# Replacements in a nanobody against a Bacteroidota helix-turn-helix regulator

The target is a helix-turn-helix transcriptional regulator from Bacteroidota. Its site combines a helical surface, where leucine and alanine lie among charged side chains, with neighbouring strands and loops.

Target sequence: MSAQLGNLEETILLLILILKDDDAYGVSIADAYLEKMNKTISIPAVHTVLKRLEDKGLVKSVLGDASPVRGGKRKRIYTVSKLGLSALNESKESRMMLWNMVPATSILK

Starting nanobody sequence: QVQLQESGGGLVQAGSSLRLACAATGSTSGIVAIGWYRQAPGKQRGMVAIIGSGGSTYYADSVKGRFTISRDNAKNTVYLQMNSLKPEDTATYYCHADSSTPYGRRGSFPDYWGQGTQVTVSS

This is the structural model for those sequences.
């Protein structure tokens, strides 16, 4: 029985993957959301979604090292789990299957 | 930390069924998913099926409708029921545990793999 991703859940999973070599945490995810989606999201809203994703086993997290650049506070760094990758792939394939069924005459010709 | 033991592989004829088992022992409370992966000679290891601790399941397209992953929480064991086996299913099958508990250096999540069990399907 597969879990269905919400739009914001899917977006935040993708942004964590896009951040790749950079740390993915509340602030950096919110910044990436603005940059890639041209929309703002509050840091508390990011954390609410990250909590849901972690409860579902779709992301994992660890406390990072303290850094003076970050005001000395440790940040919780997120990565996408293998279950999260599987959920993303299923969402992508399902959406693409439906797009492929759309008649060409319904799209720009 | 986490030990995985596969069993249930073997040599069977096409159309037969097999049931693989993956028993997990050790520090299992942090496991978020257990999956089956397979590797045929000359191929990359690929996902076959995965089950989350919350019960969600995902399958590779090539096995949908034929294979079923399930979990027995009391035994910390994940099963792969493989029906209607084809020669193309011939591979070494590995169990993998995805853990949310880091090990060693901060920021590292270990990959836990079993040693593998051979499934050979003859035509």
């Amino acid at each position: 029985m597969s879990a269905q991703l919400g739009n914001l859940e899917e977006t935040i999973l993708l942004l964590i993957l896009i951040l790749k070599d950079d740390d993915a945490y509340g602030v950096s995810i919110a910044d990436a959301y603005l940059e890639k989606m041209n929309k703002t999201i509050s840091i508390p809203a990011v954390h609410t979604v990250l909590k849901r994703l972690e409860d579902k086993g779709l992301v994992k997290s660890v406390l990072g090292d303290a850094s003076p650049v970050r005001g000395g506070k440790r940040k919780r760094i997120y990565t996408v789990s293998k279950l999260g990758l599987s959920a993303l792939n299923e969402s992508k394939e399902s959406r693409m299957m439906l797009w492929n069924m759309v008649p060409a005459t319904s799209i720009l010709k | 930390q986490v030990q995985l033991q596969e069993s249930g592989g073997g040599l069977v004829q096409a159309g037969s069924s097999l049931r693989l088992a993956c028993a997990a022992t050790g520090s299992t409370s942090g496991i978020v998913a257990i999956g089956w992966y397979r590797q045929a000679p000359g191929k990359q290891r690929g996902m076959v099926a995965i089950i989350g601790s919350g019960g969600s399941t995902y399958y590779a397209d090539s096995v949908k409708g034929r294979f079923t992953i399930s979990r027995d929480n009391a035994k910390n064991t994940v099963y792969l029921q493989m029906n209607s086996l084809k020669p193309e299913d011939t591979a070494t099958y590995y169990c993998h545990a995805d853990s949310s508990t880091p090990y060693g250096r901060r920021g590292s999540f270990p990959d836990y793999w079993g040693q593998g069990t051979q499934v050979t399907v003859s035509s």

All structures and effects on binding described here come from a prediction model, not from experiments. Residues are numbered sequentially along each chain, without an antibody numbering scheme.

Of the binder's three complementarity-determining regions (CDRs), CDR1 initially meets target Gly57 and Leu83, CDR2 covers the helix from Lys82 to Glu90 and the N-terminus, and CDR3 reaches Lys82 and the stretch from Lys60 to Asp65. Each variant is made from and compared with the baseline, the best design so far. All replacements are in the binder.

## Tyr58Trp

Binder Tyr58 in CDR2 lies against target Ser2, Leu83, Ser86, Ala87 and Glu90, and hydrogen bonds to the backbone of Ala3. Replacing it with tryptophan is expected to reduce affinity sharply.

The variant has no reliably predicted binding arrangement. The larger indole may not fit against the helix, and it lacks tyrosine's hydroxyl. The starting design remains the baseline.

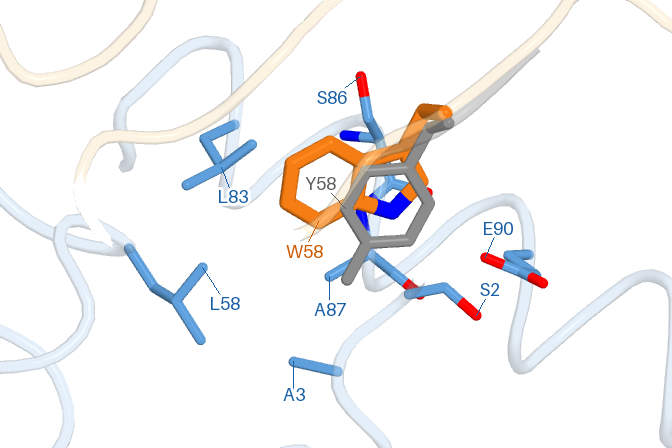
Tyr58Trp is laid onto the earlier pose, with the old side chain gray, the new one orange, and target residues including Ala3, Leu83, Ser86 and Glu90 blue. Only one of the repeated predictions is pictured each time, with dashes for its possible hydrogen bonds; some don't hold up in repeat predictions, and the text doesn't count them.

## Thr57Met and Ser100Tyr

Binder Thr57 in CDR2 hydrogen bonds to the backbone of target Met1, while binder Ser100 in CDR3 rests against target Lys60. A large reduction in affinity is expected from this pair, and neither is kept.

The complex cannot be modelled with confidence. Both replacements exchange a small polar side chain for a larger one, so crowding is plausible, but either could be responsible.

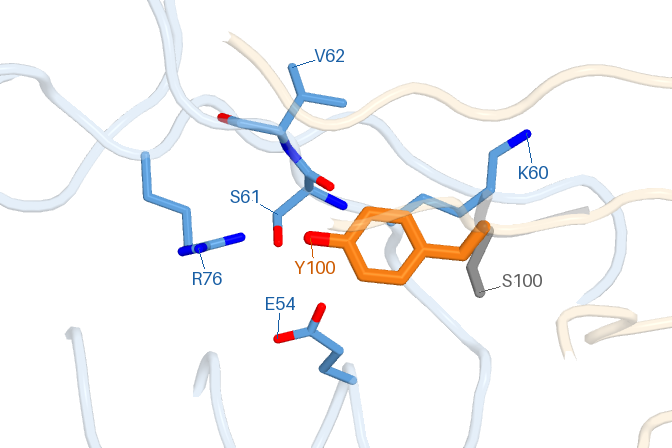
Ser100Tyr is superimposed on the earlier pose near target Glu54, Lys60, Ser61, Val62 and Arg76.

## Thr57Gln and Thr101Glu

Binder Thr57, with its bond to target Met1, now changes alongside CDR3 Thr101, which has no steady target contact. Together the replacements are expected to enhance affinity, and both enter the baseline.

The backbone of binder Gln57 hydrogen bonds to target Met1 and Ser2, and that of binder Glu101 to target Ser61 and Arg76. Elsewhere, framework Tyr37 meets target Lys82, and binder Ser53 bonds to the backbone of target Asp55. Binder Asp98 shifts its packing from target Lys82 to Ser81, while binder Ser99 and Ser100 lose contacts with target Lys60.

Because the new residues bond through their main chains, the benefit may come from loop positioning more than from the added charge. Neither replacement can be credited alone.

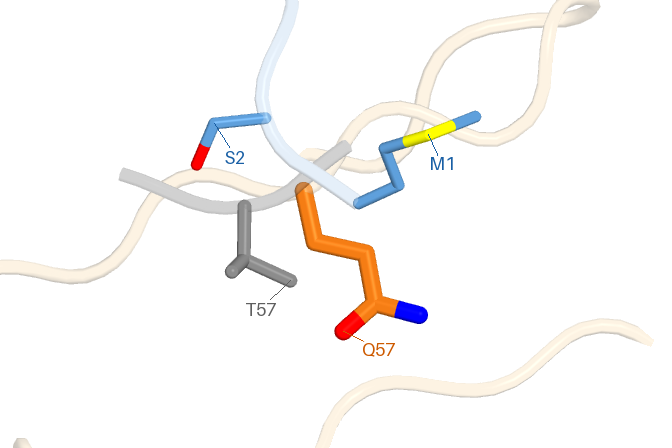
Thr57Gln is shown with target Met1 and Ser2.

## Ser99Glu

Binder Ser99 in CDR3 now only grazes target Lys60. Glutamate here is expected to reduce affinity greatly, so serine stays.

The new side chain forms no salt bridge with that lysine. Binder Gly54 gains a backbone bond to target Asp55, but binder Ala33, Tyr58 and Glu101 lose interactions with target Leu83, Ala3 and Arg76, respectively. Another acid close to binder Asp98 and Glu101 may distort the loop through repulsion.

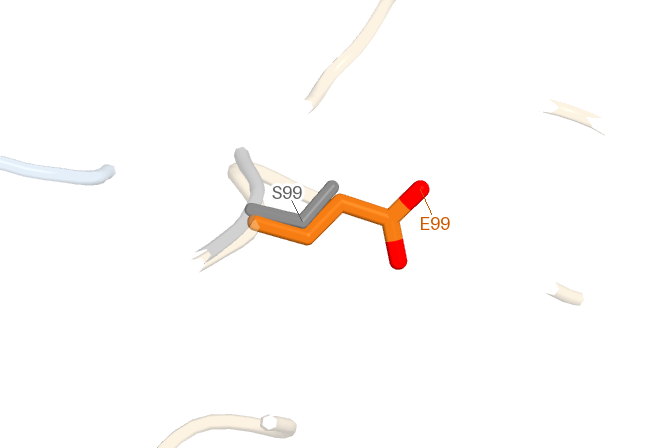
Ser99Glu is shown with no target residue near enough to draw.

## Ile50Thr and Ser53Asp

In CDR2, Ile50 sits against target Lys82 and Leu83, and binder Ser53 bonds to the backbone of target Asp55. This variant is expected to reduce affinity severely and is set aside.

No dependable pose emerges. Threonine offers less nonpolar surface, while aspartate removes a hydroxyl donor and brings negative charge near an acidic target residue. Either effect could matter.

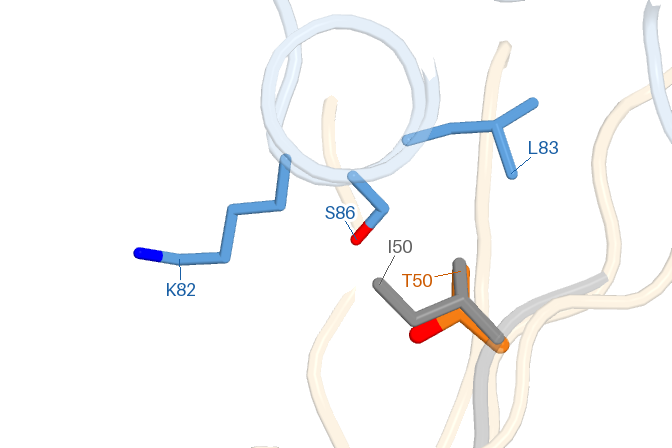
Ile50Thr is laid onto the earlier pose beside target Lys82, Leu83 and Ser86.

## Gly54Asp and Phe109Tyr

CDR2 Gly54 lightly brushes target Asp55 and Lys56. CDR3 Phe109 spans the target strands, touching Lys60, Ser61, Val62, Ile77, Tyr78 and Thr79. Much lower affinity is expected when both are replaced, and the baseline stands.

Binder Asp54 contacts target Lys56, but binder Tyr109 retains only target Lys60 and Thr79. The added hydroxyl may keep the ring from settling onto the strands, although the aspartate could also contribute.

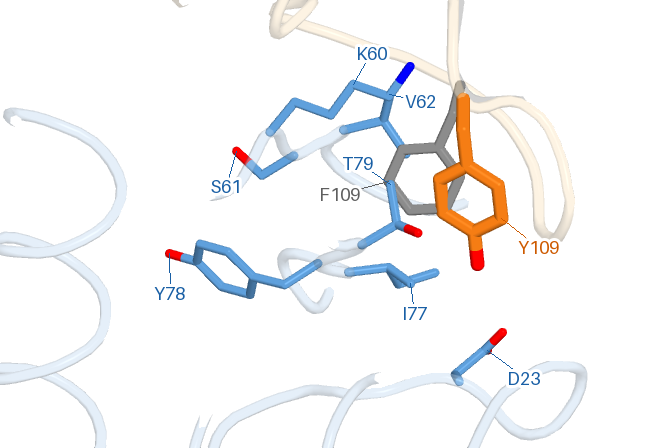
Phe109Tyr appears with target residues including Lys60, Val62, Ile77 and Thr79.

## Val32Pro

Binder Val32 in CDR1 leans on target Gly57. Proline is expected to reduce affinity markedly and is not carried forward.

The binder's placement becomes uncertain. Proline restricts the backbone and removes its amide hydrogen, which may disturb the shape of CDR1.

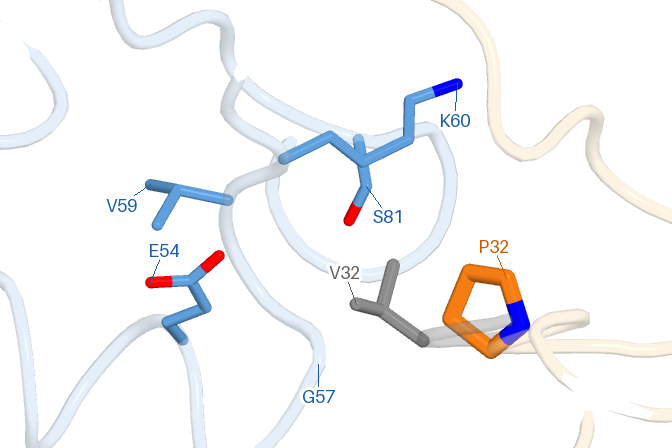
Val32Pro is shown near target Glu54, Gly57, Val59, Lys60 and Ser81.

## Pro102Val and Arg106Pro

In the baseline, CDR3 Pro102 and Arg106 make only glancing contact with target Arg76 and Asp65, respectively. The expected result of replacing them is a steep reduction in affinity, so both remain.

The prediction settles on no trustworthy complex. Such faint contacts do not explain the loss, but removing one proline and adding another could reshape the loop.

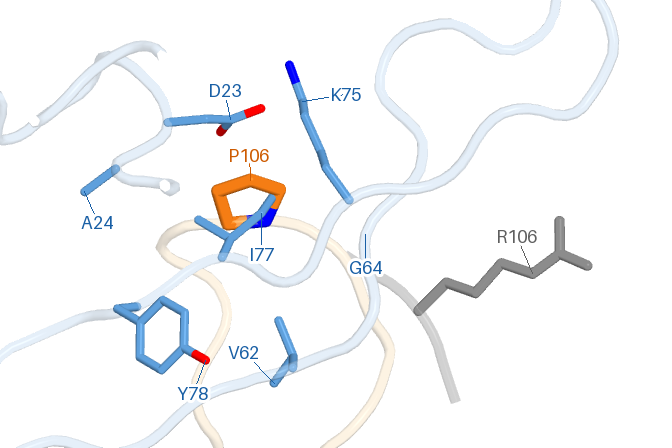
Arg106Pro is overlaid on the earlier pose near target residues including Asp23, Val62, Gly64 and Ile77.

## Ser56Lys

CDR2 Ser56 rests against target Ala3. Lysine in its place is expected to reduce affinity substantially, and it is dropped.

The lysine still touches target Ala3, but the pose shifts. Binder Val32, Tyr37 and Ser53 lose their interactions with target Gly57, Lys82 and Asp55, respectively. Accommodating a long, charged side chain here may displace the rest of the interface.

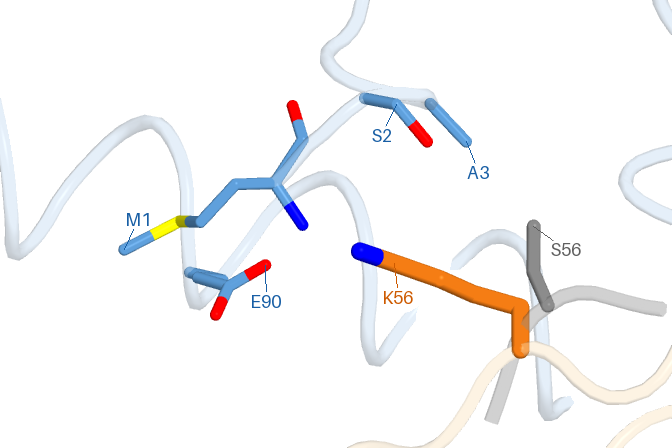
Ser56Lys is shown with target Met1, Ser2, Ala3 and Glu90.

## Arg105Asn

CDR3 Arg105 has no consistent contact with the target. Asparagine is expected to leave affinity about the same, and the baseline keeps arginine.

The new residue just skims target Val62 and Asp65. Probably neither side chain contributes much to the interface.

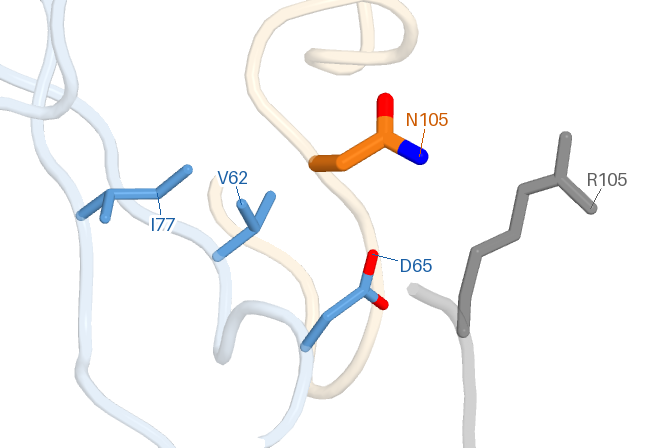
Arg105Asn appears near target Val62, Asp65 and Ile77, with the old binder laid onto the new pose.

## His96Trp

Binder His96 in CDR3 lies against target Lys82. Affinity is expected to fall considerably with tryptophan, so histidine is retained.

No convincing docking is predicted. Binder Tyr37 and Ile50 also surround this lysine, perhaps leaving too little room for a double ring.

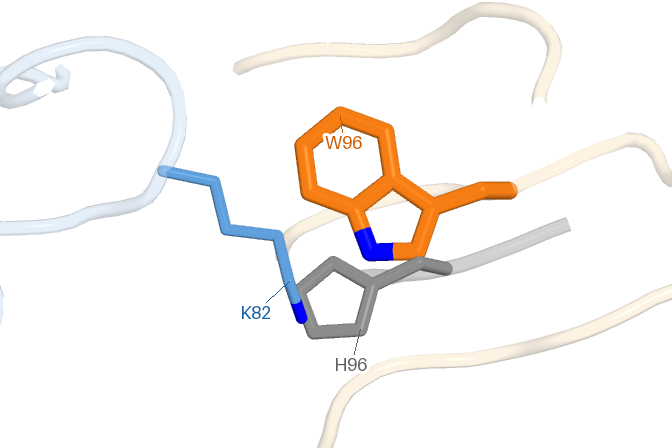
His96Trp is shown beside target Lys82.

## Ile50Leu

CDR2 Ile50, which touches target Lys82 and Leu83, now changes alone. Leucine is expected to enhance affinity and joins the baseline.

It keeps the same partners. Binder Gly54 and Gln57 gain main-chain bonds to the backbones of target Asp55 and Ser2, respectively, while binder Ser56 eases away from target Ala3. Leucine preserves the nonpolar bulk that threonine lacks, and its different branching may let CDR2 sit more favorably.

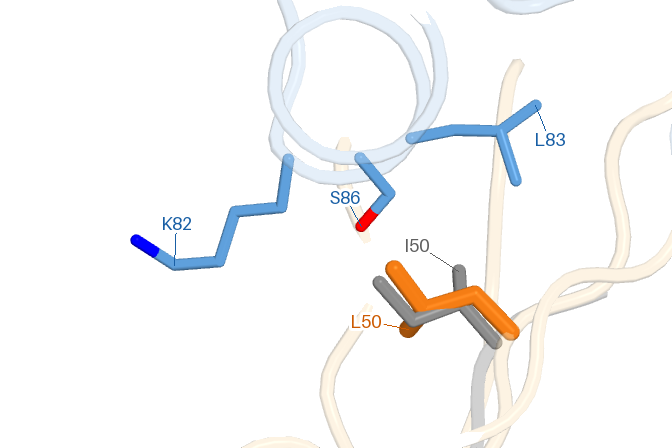
Ile50Leu is shown with target Lys82, Leu83 and Ser86.

## Ser99Val

Binder Ser99 still makes only marginal contact with target Lys60. Enhanced affinity is expected with valine, and this variant becomes the baseline.

Valine's contact is just as faint, and binder Pro110 loses a backbone hydrogen bond to target Lys60, so the contacts do not explain the gain. A compact, uncharged, branched residue may support a CDR3 conformation that glutamate disrupts.

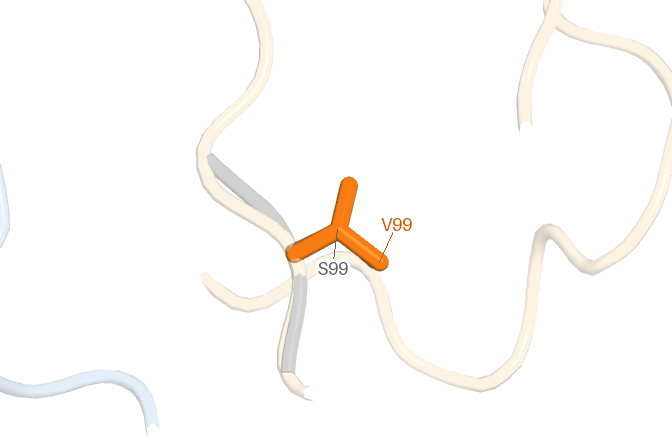
Ser99Val is shown without target residues, as none is close enough to draw.

## Tyr58Ile

Binder Tyr58 now rests on target Leu83, Ser86, Ala87 and Glu90. Essentially no change in affinity is expected from isoleucine, and tyrosine stays.

Isoleucine keeps those partners and adds target Ala3, while binder Tyr103 loses contact with target Leu63. Taken with the tryptophan variant on the earlier baseline, this suggests that hydrophobic packing of a suitable size matters more than aromaticity.

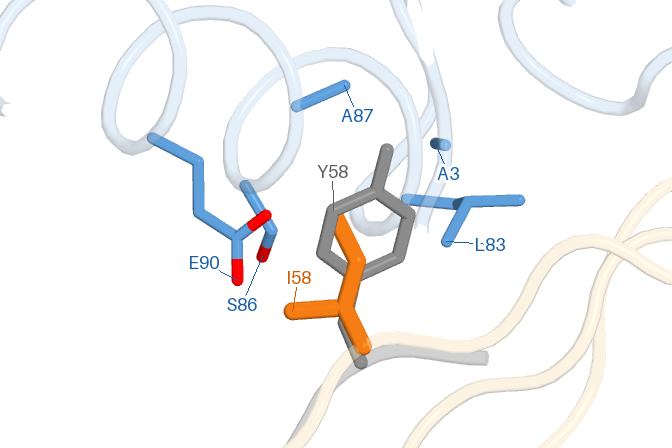
Tyr58Ile is shown with target Ala3, Leu83, Ser86, Ala87 and Glu90.

## Ala33Tyr and Arg106Lys

CDR1 Ala33 contacts target Leu83, and CDR3 Arg106 grazes target Asp65. The two replacements are expected to reduce affinity strongly, leaving the baseline as it is.

Binder Tyr33 touches target Gly57 and Leu83. Binder Lys106 bonds to the backbones of target Lys20 and Asp22 and lies against Ile77 and Thr79. Binder Tyr58 gains a bond to the backbone of target Lys56 but leaves target Ser86, and binder Leu50 and Ser53 lose their hold on target Lys82 and Asp55, respectively.

The new contacts appear to come at the expense of CDR2's fit. The bulky tyrosine is a plausible cause, but its effect is not isolated.

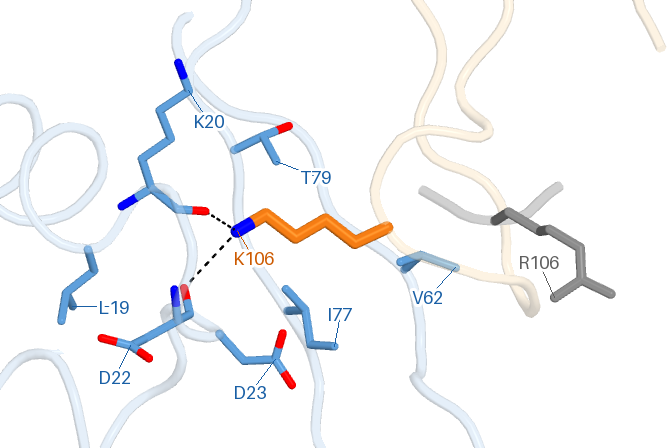
Arg106Lys appears with target residues including Lys20, Asp22, Ile77 and Thr79, with the old binder laid onto the new pose.

## Ser56Ala

Binder Ser56 now scarcely reaches target Ala3 and Leu83. With alanine, affinity is expected to hold roughly steady, and serine is kept.

Alanine nestles against target Ser2. The hydroxyl seems dispensable, and the contrast with lysine suggests that a small, neutral residue suits this position.

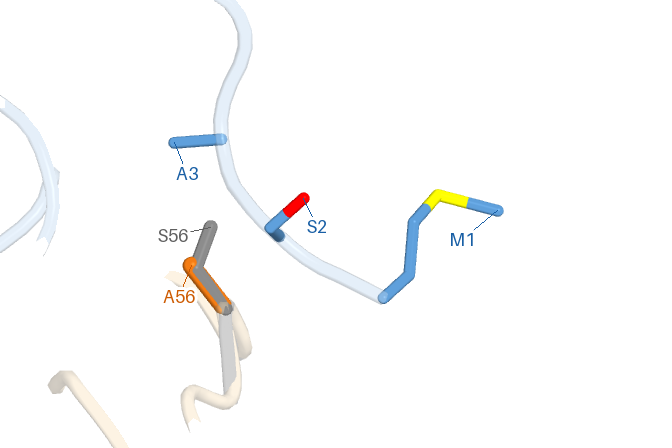
Ser56Ala is shown with target Met1, Ser2 and Ala3.

## The resulting design

The best design carries Ile50Leu, Thr57Gln, Ser99Val and Thr101Glu. Together they are expected to enhance affinity greatly over the start, and the interface is predicted with confidence.

Final nanobody sequence: QVQLQESGGGLVQAGSSLRLACAATGSTSGIVAIGWYRQAPGKQRGMVALIGSGGSQYYADSVKGRFTISRDNAKNTVYLQMNSLKPEDTATYYCHADVSEPYGRRGSFPDYWGQGTQVTVSS

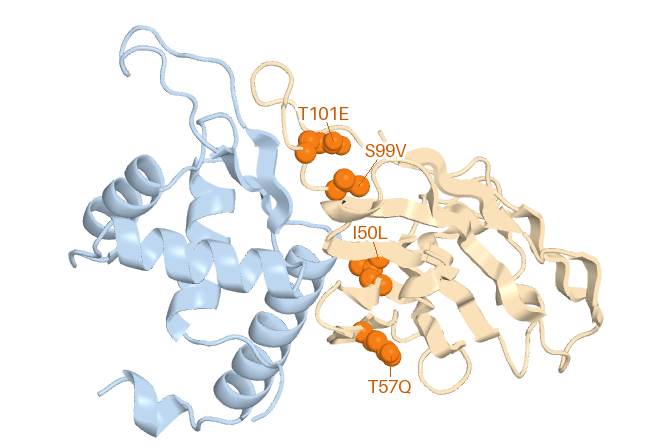
The final complex has the target in pale blue, the binder in pale orange, and side chains that differ from the start as orange spheres.

## What this target wants from a binder

On the target helix, the predictions favor snug, moderately sized side chains. Binder Ala33 and Leu50 meet target Leu83, and binder Tyr37, Leu50 and His96 surround target Lys82. Either tyrosine or isoleucine at binder position 58 covers the adjoining helical surface.

On the strands, they favor phenylalanine at binder position 109 for broad packing, with binder Asp98 forming a salt bridge to target Lys60. The target's backbone is also an important partner: binder Ser53 and Gly54 bond to it at Asp55, binder Ser100 and Glu101 at Ser61, and binder Gly104 at Leu63. Around these contacts, the binder does best with valine at positions 32 and 99 and a small, neutral residue at 56.

The predictions disfavor tryptophan at binder positions 58 and 96, proline at 32, lysine at 56 and glutamate at 99. Tyrosine at 33, 100 or 109, threonine at 50, aspartate at 53 or 54, and moving the CDR3 proline from 102 to 106 are also suspect, though each is seen only in a paired variant. Overall, the modelled interface rewards keeping both helix and strands engaged more than adding bulk or contacts at any single position.